# Designing a minibinder for a DUF4124 domain-containing protein

The target is a DUF4124 domain-containing protein from Pseudomonas aeruginosa.

Target sequence: RSRLSRRSPAPRRSAALPSTPAPTIQQKPADPEQKAIDDKVKQQVAKEEAERKQFCEETRNNLAQLKNNPRVRVDEGKGELRRLGEEERQERIAKAEKAIQENCR

Starting binder: QQAAAAGKPPSELTFDEQLDEQPRARRRLQLVLLMQRWFRRQGVSAKEAQRVYDAYLQNKDKFVGMSDEEVEAEWAAIAAQ

Backbone model:
């Protein structure tokens, strides 16, 4: 059973037009447009992480004030400070501790 | 706006509001990390990535309520525009 027929025409011949390999090589980290968008997303990650870290620092500080100062006062939004009742204080302590456990390792 | 050393001005969110915001904030961080991985996995062009990024920034609350699979499907649709 010799080679009676070969799928006809010829295979490719000549000329590998170079365009075929086009995009396969690409992972050029140096592409400026790609780097620009990658950096924007990275900056957004850093912004969200910084906001969480700031929240954790502020919440730990507020928790310490709540725990160590039974006369702690709060601003109710009009610039007036009001002393927390003990029940309100304990509720805020519990919420802060939960938030730290869930968001601030 | 910035808290001074003395008398802290009222913040834009109360203490309780800041605590209630944290699940959404954590999801936002997860979403931008997912976006980084998704861009690499899909091999999107810079223009496609910019479209997805801009759409996310314009309506973060929409994506915060979606699962990862729903988010990736929506980003694929946006990238294909």
């Amino acid at each position: 059973r010799s080679r009676l027929s070969r799928r006809s025409p010829a295979p490719r011949r000549s000329a590998a037009l170079p365009s075929t390999p086009a995009p396969t090589i690409q992972q050029k980290p140096a592409d400026p447009e790609q780097k620009a968008i990658d950096d924007k997303v990275k900056q957004q990650v850093a912004k969200e992480e910084a906001e969480r870290k700031q929240f954790c620092e502020e919440t730990r500080n507020n928790l310490a004030q709540l725990k160590n100062n039974p006369r702690v006062r709060v601003d109710e939004g009009k610039g007036e400070l009001r002393r927390l009742g003990e029940e309100e204080r304990q509720e805020r302590i519990a919420k802060a501790e939960k938030a730290i456990q869930e968001n601030c390792r | 706006q910035q808290a001074a050393a003395a008398g802290k001005p009222p913040s834009e969110l109360t203490f309780d509001e800041q605590l209630d915001e944290q699940p959404r904030a954590r999801r936002r961080l997860q979403l931008v990390l997912l976006m980084q991985r998704w861009f690499r996995r899909q091999g999107v062009s810079a223009k496609e990535a910019q479209r997805v990024y801009d759409a996310y920034l314009q309506n973060k609350d929409k994506f915060v309520g979606m699962s990862d699979e729903e988010v990736e499907a929506e980003w694929a649709a946006i990238a294909a525009q």

All structures and binding effects described here are computed, not measured.

## The binder's first two helices

The starting binder is our first template, the best design so far. Its Ala46, in helix 2, rests against target Glu33 and makes a backbone hydrogen bond to Gln34. Would Ala46→Glu be a predicted gain or loss for binding?

Result: A loss. Glu46 still touches target Glu33, but the hydrogen bond disappears. Pairing two acids may be unfavorable.

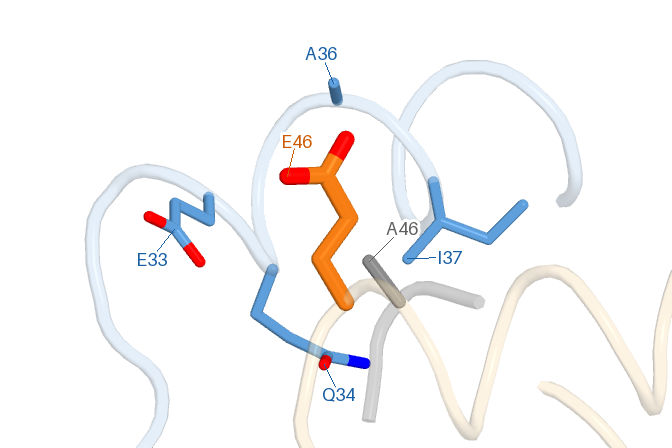
Ala46→Glu near target Glu33 and Gln34, with the old side chain gray, the new one orange and target residues blue. Each close-up shows one of several predicted models, with close polar atoms joined by dashes; the text goes by what most predictions agree on, which may be fewer bonds.

Binder Leu33, in helix 1, packs against target Val45. What is the expected affinity change for Leu33→Phe?

Result: A decrease. The ring finds only the same valine, so it may add bulk without a better fit.

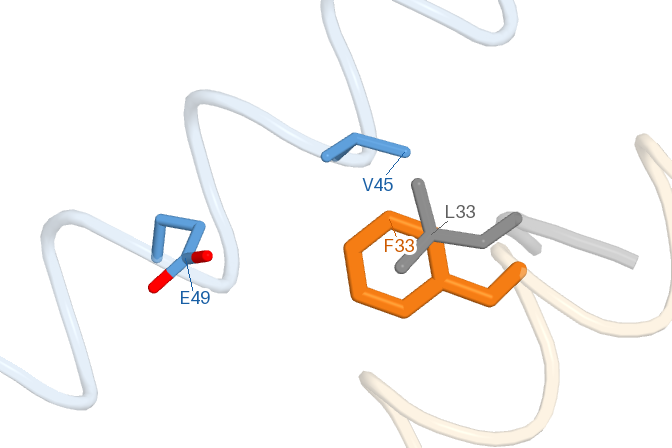
Leu33→Phe near target Val45 and Glu49.

Binder Arg26 sits near the like-charged target Arg52, while binder Gln50 hydrogen-bonds to target Lys40. Would Arg26→His with Gln50→Glu improve predicted binding?

Result: Yes, and this variant becomes the template. His26 packs against target Arg52 and Asn103, bonding to the latter's backbone, and Glu50 forms a salt bridge with target Lys40. Relieved repulsion and the new charge pair could both contribute.

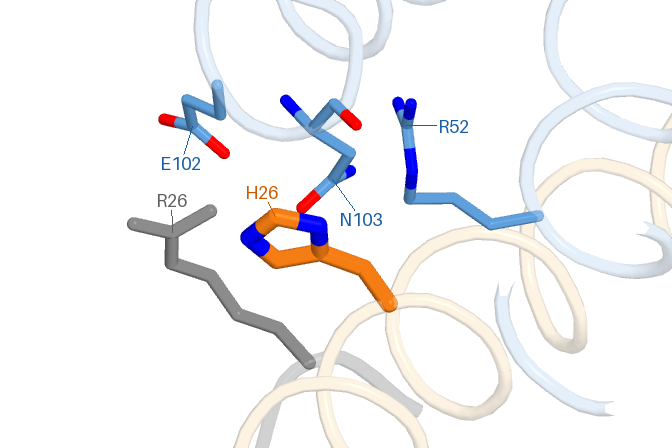
Arg26→His near target Arg52 and Asn103.

Binder Phe39, in helix 1, only grazes target Ile37 and Val41. Is Phe39→Gln predicted to harm or help the complex?

Result: Neither, so the template stays. Gln39 just brushes target Val41, suggesting the ring contributes little.

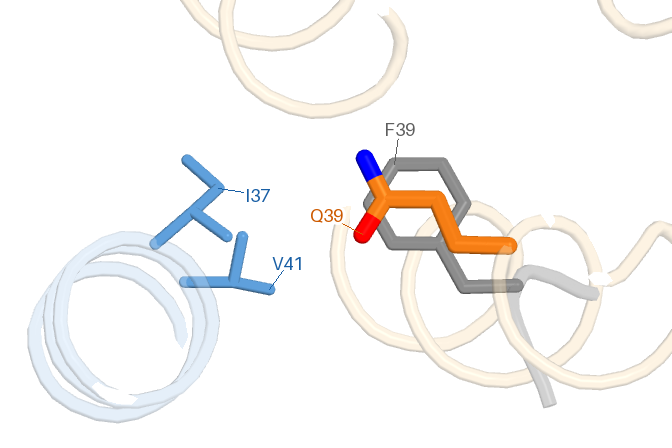
Phe39→Gln near target Ile37 and Val41.

## Helix 1 and its neighbors

Binder Gln22 contacts target Phe55, Ala99 and Asn103 and hydrogen-bonds to Thr59. Binder Ala25 also touches that phenylalanine. Does modelled binding get worse or better with Gln22→Glu and Ala25→Gly?

Result: Much worse, most likely. Glu22 loses target Thr59 and Ala99, and Gly25 leaves Phe55. Burying a charge is usually costly and glycine tends to weaken helices, so either could be responsible.

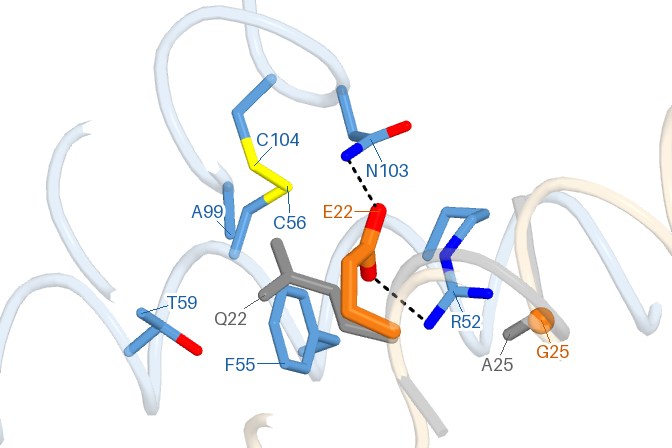
Gln22→Glu and Ala25→Gly near target Phe55, Thr59, Ala99 and Asn103.

Binder Glu21 leans on target Phe55, and binder Ala46 on target Glu33 and Gln34. Is predicted binding tighter or looser after Glu21→Lys and Ala46→Leu?

Result: Far looser. The binder shifts, Lys21 has no lasting partner, and Leu46 bonds through its backbone to target Glu33 but loses Gln34. Reduced coverage of target Phe55 may matter, though neither substitution can be singled out.

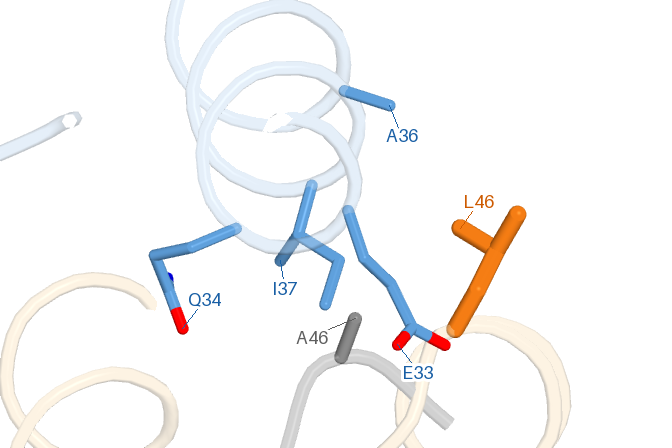
Ala46→Leu near target Glu33 and Gln34.

Binder Ser11, in the loop before helix 1, skims target Glu58, while binder Leu29 lies against target Glu48 and Glu49. Would Ser11→Tyr with Leu29→Lys be a computed gain or loss?

Result: A large loss. Lys29 pairs with target Glu49 but approaches the positive Arg52, and Tyr11 reaches target Leu81 as the binder moves. Binder Pro10 loses its usual contacts. The salt bridge apparently cannot offset this rearrangement.

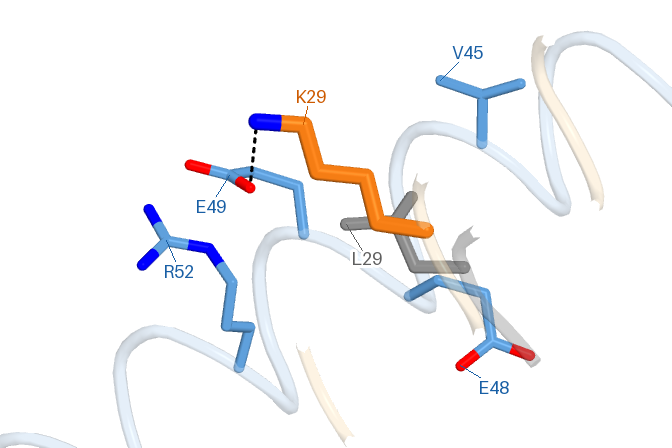
Leu29→Lys near target Glu48, Glu49 and Arg52.

Binder Gln18 touches target Glu58 and hydrogen-bonds to Asn62, while binder His26 meets target Arg52 and Asn103. What affinity change is expected from Gln18→Glu with His26→Lys?

Result: None to speak of, and the template stays. In a shifted pose, Glu18 loses its partners, while Lys26 bonds with target Asn103 and the Arg105 backbone. Gains and losses may cancel.

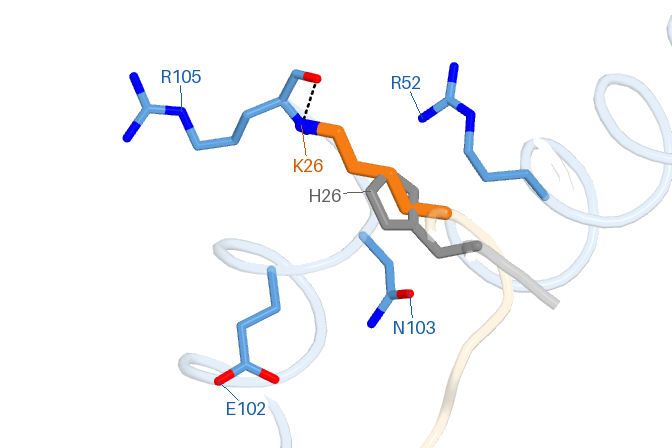
His26→Lys near target Arg52, Asn103 and Arg105.

## Helix 2 and the loop before helix 1

Binder Ala46 sits against target Glu33 and Gln34, and binder Leu57 against target Gln44. Would swapping the template for the Ala46→Ser, Leu57→Met variant improve predicted binding?

Result: No, a major setback. Ser46 adds a hydrogen bond to target Glu33 and Met57 keeps Gln44, but binder Tyr53 loses its hold on that glutamine. The cause is unclear, although every variant replacing Ala46 has fared worse.

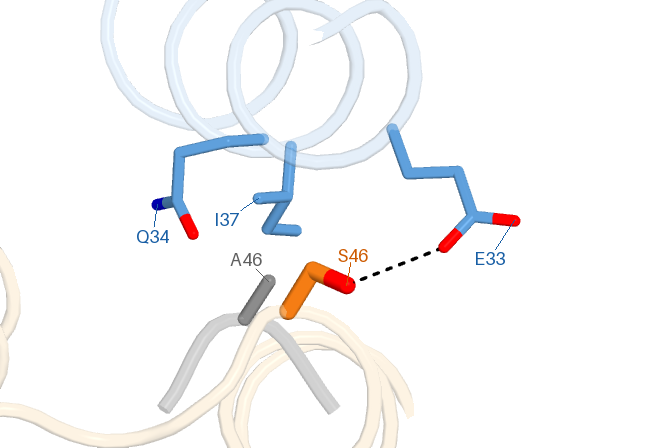
Ala46→Ser near target Glu33 and Gln34.

Binder Ala49 touches target Ile37. Binder Tyr53 spans target Ile37, Lys40, Val41 and Gln44, with hydrogen bonds to Gln44 and the Lys40 backbone. Is Ala49→Leu with Tyr53→Leu harmful or helpful to the modelled complex?

Result: Roughly neutral, so it is not kept. Leu53 retains only target Lys40, but Leu49 covers Ile37 and Val41, perhaps taking over the ring's job.

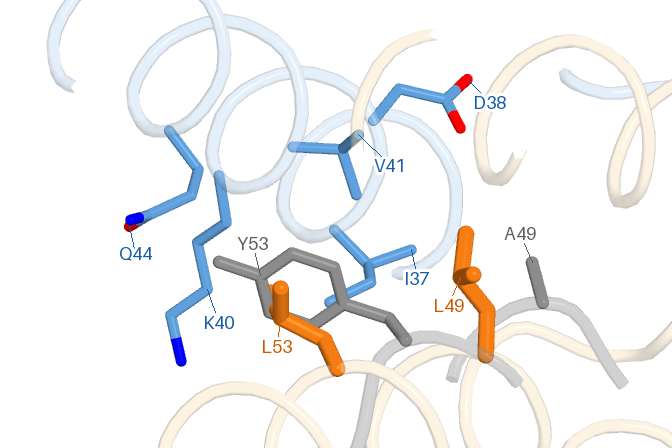
Ala49→Leu and Tyr53→Leu near target Ile37, Lys40, Val41 and Gln44.

Binder Ser11 makes only glancing contact with target Glu58. Does predicted binding get worse or better with Ser11→Asn alone?

Result: Worse, most likely. The binder moves, and Asn11 forms a backbone-to-backbone hydrogen bond with target Arg73. As in the Tyr11 variant, binder Pro10 leaves target Gln54, Phe55 and Glu58, so serine may help keep the loop in place.

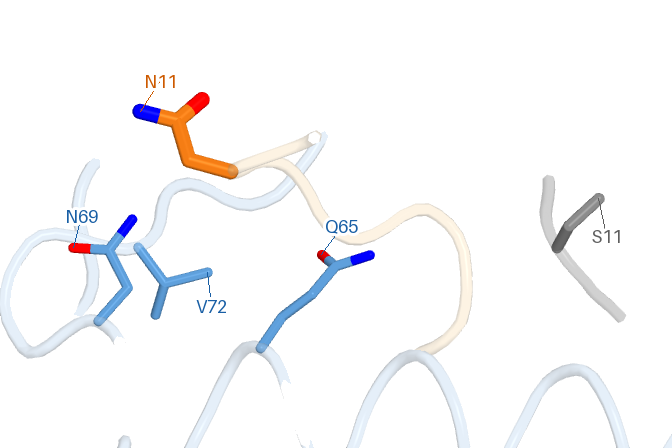
Ser11→Asn near target Gln65, Asn69 and Val72, with the old binder laid onto the new pose.

Binder Glu50 forms a salt bridge with target Lys40. Should we expect tighter or looser binding after Glu50→Leu?

Result: Much looser. Leu50 packs against target Ile37 and Lys40, but it cannot offer the lysine's charged tip a polar partner, which probably explains the loss.

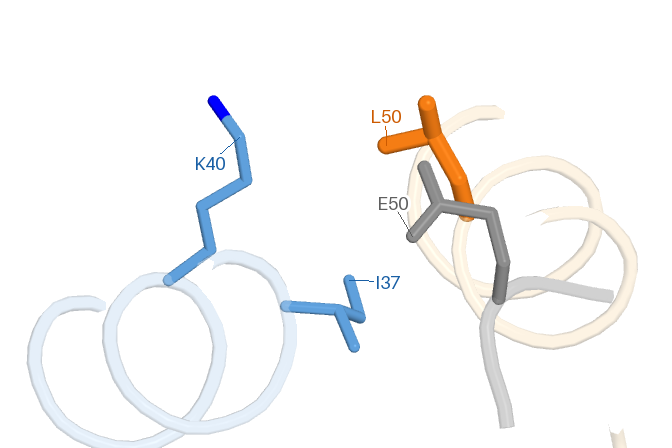
Glu50→Leu near target Ile37 and Lys40.

## Around target Phe55

Binder Gln18, in helix 1, touches target Glu58 and hydrogen-bonds to Asn62. Would Gln18→Met be a predicted gain or loss?

Result: Neither one, and Gln18 stays. Methionine lies along target Glu58, Thr59 and Asn62, so packing seems able to replace the hydrogen bond.

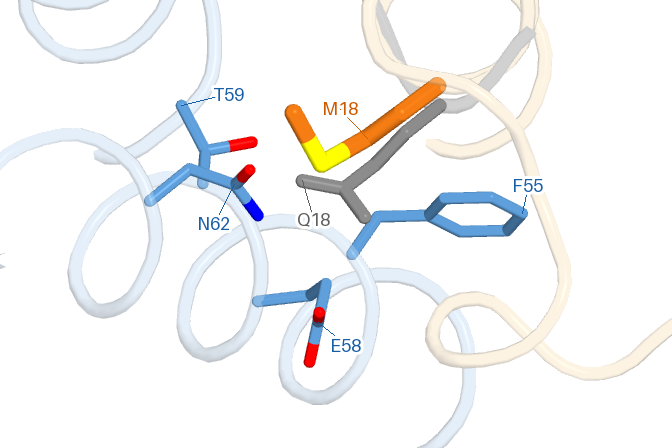
Gln18→Met near target Glu58, Thr59 and Asn62.

Binder Glu21 rests on target Phe55. What is the expected affinity change for Glu21→Tyr?

Result: A decrease. The two rings do not stack, and Tyr21, like Lys21 earlier, finds no stable contact. Binder Pro10 and Leu13 also leave target Phe55, suggesting that Glu21 helps organize this patch.

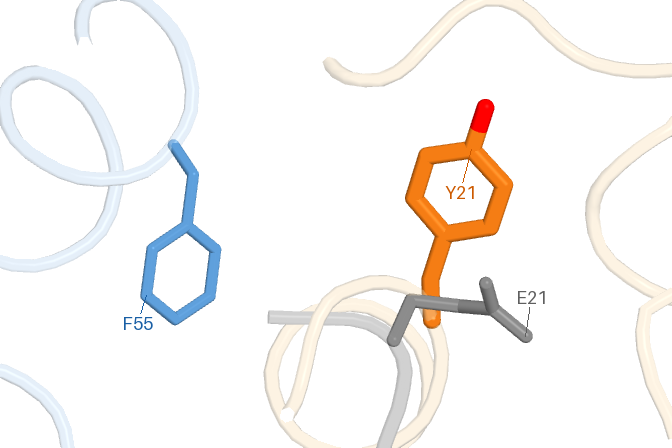
Glu21→Tyr near target Phe55.

The binder's loop residue Pro10 covers target Gln54, Phe55 and Glu58. Would Pro10→Leu improve on the template's predicted binding?

Result: No, it is a lateral change and is not kept. Leucine covers the same residues, so nonpolar contact may matter more here than proline's rigidity.

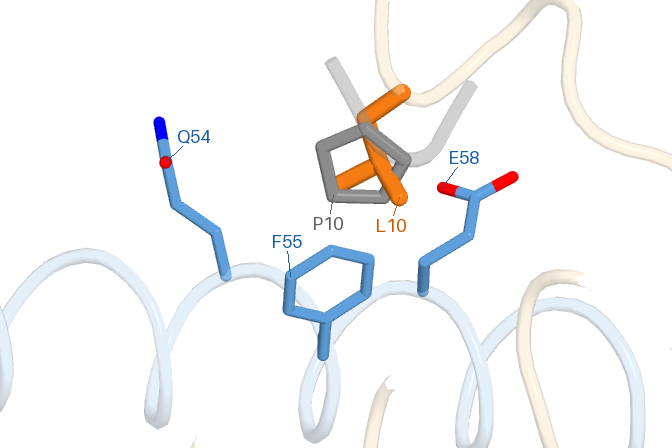
Pro10→Leu near target Gln54, Phe55 and Glu58.

Binder Gln18 meets target Glu58 and Asn62, and binder Arg28 forms salt bridges with target Glu48 and Glu51. Is Gln18→Asp with Arg28→Asn predicted to be harmful or helpful?

Result: Harmful. The pose changes, Asp18 has no consistent contact, and Asn28 scarcely reaches target Glu48. Both side chains may be too short, but their effects cannot be separated.

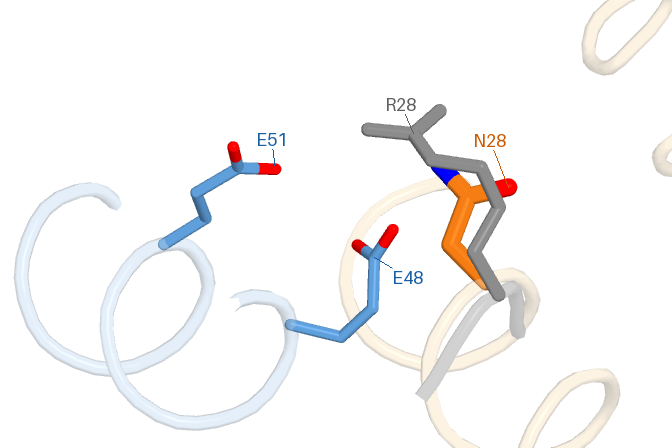
Arg28→Asn near target Glu48 and Glu51.

## Side chains facing the target's long helix

Binder Glu50 pairs with target Lys40, and binder Tyr53 both packs and hydrogen-bonds nearby. Does computed binding get worse or better with Glu50→Gln and Tyr53→Phe?

Result: Most likely neither, so the template stands. Gln50 hydrogen-bonds to target Lys40, and Phe53 keeps the packing on target Ile37, Lys40, Val41 and Gln44. The hydroxyl seems dispensable, and a neutral polar residue seems enough at position 50. This hints that His26 drove the earlier gain.

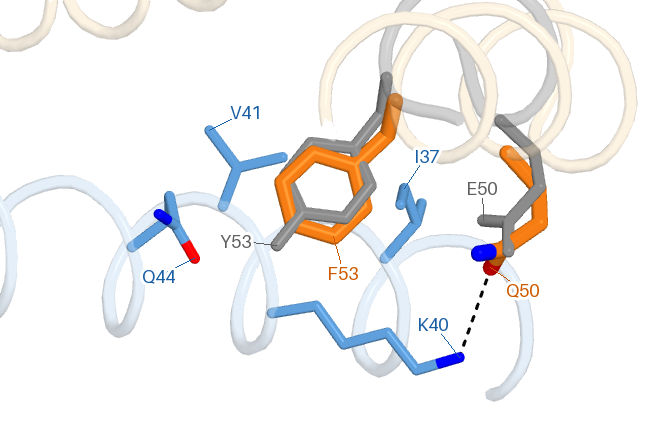
Glu50→Gln and Tyr53→Phe near target Ile37, Lys40, Val41 and Gln44.

Binder Gln22 lies among target Phe55, Ala99 and Asn103, hydrogen-bonding to Thr59. Is predicted binding tighter or looser after Gln22→Leu?

Result: Tighter, and this variant becomes the template. Leu22 gives up the hydrogen bond, keeps the packing and also reaches target Cys56 and Cys104. This largely nonpolar pocket probably suits leucine better than an amide or acid.

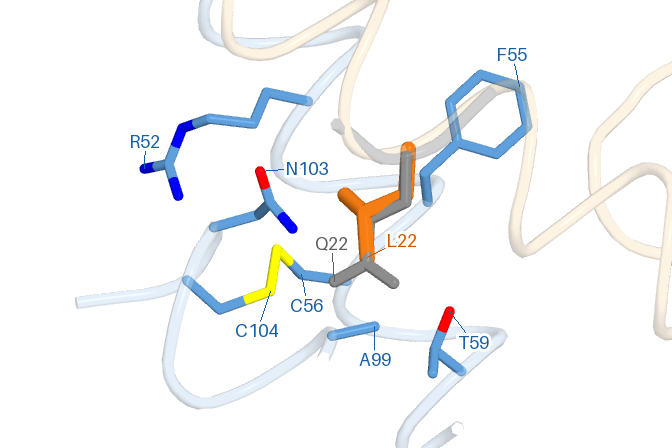
Gln22→Leu near target Phe55, Cys56, Ala99, Asn103 and Cys104.

Binder Ala25 touches target Arg52 and Phe55, while binder Arg28 bridges target Glu48 and Glu51. Would Ala25→Ile with Arg28→Leu be a modelled gain or loss?

Result: Neither one, and it is not kept. Ile25 adds target Glu51, but the salt bridges vanish and binder Leu22 loses target Phe55 and Ala99. Isoleucine's extra packing may balance those losses.

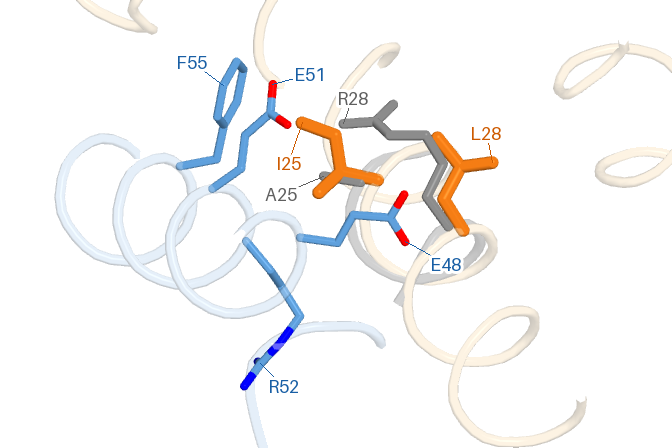
Ala25→Ile and Arg28→Leu near target Glu48, Glu51, Arg52 and Phe55.

## What the target wants

The best design carries Gln22→Leu, Arg26→His and Gln50→Glu. It is predicted to bind far better than the starting binder, with a confidently modelled interface.

Final binder: QQAAAAGKPPSELTFDEQLDELPRAHRRLQLVLLMQRWFRRQGVSAKEAERVYDAYLQNKDKFVGMSDEEVEAEWAAIAAQ

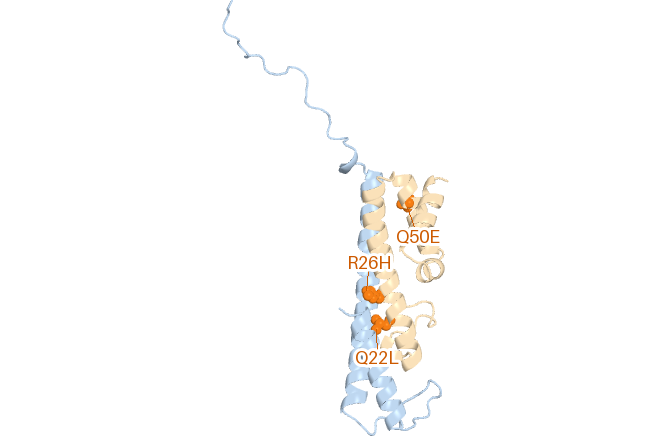
The final complex, with the target pale blue, the binder pale orange and side chains that differ from the start as orange spheres.

The predictions favor covering target Phe55 with binder Pro10, Leu13, Glu21, Leu22 and Ala25, with leucine at position 22 filling the adjoining pocket. Beside target Arg52 and Asn103, they favor histidine over arginine at binder position 26, although a lysine variant holds level.

Further along, they favor keeping binder Leu29 and Leu33, a small alanine at 46, and a polar or acidic residue at 50 for target Lys40. Target Ile37 and Val41 appear to want nonpolar cover, from a ring at binder position 53 or leucine at 49. Binder positions 10, 18 and 39 tolerate some change.

The predictions argue against an acid at 46, leucine at 50, aromatic replacements at 21 or 33, and larger residues at 11. A new hydrogen bond or salt bridge does not guarantee better predicted binding, especially when the packing around target Phe55 is lost.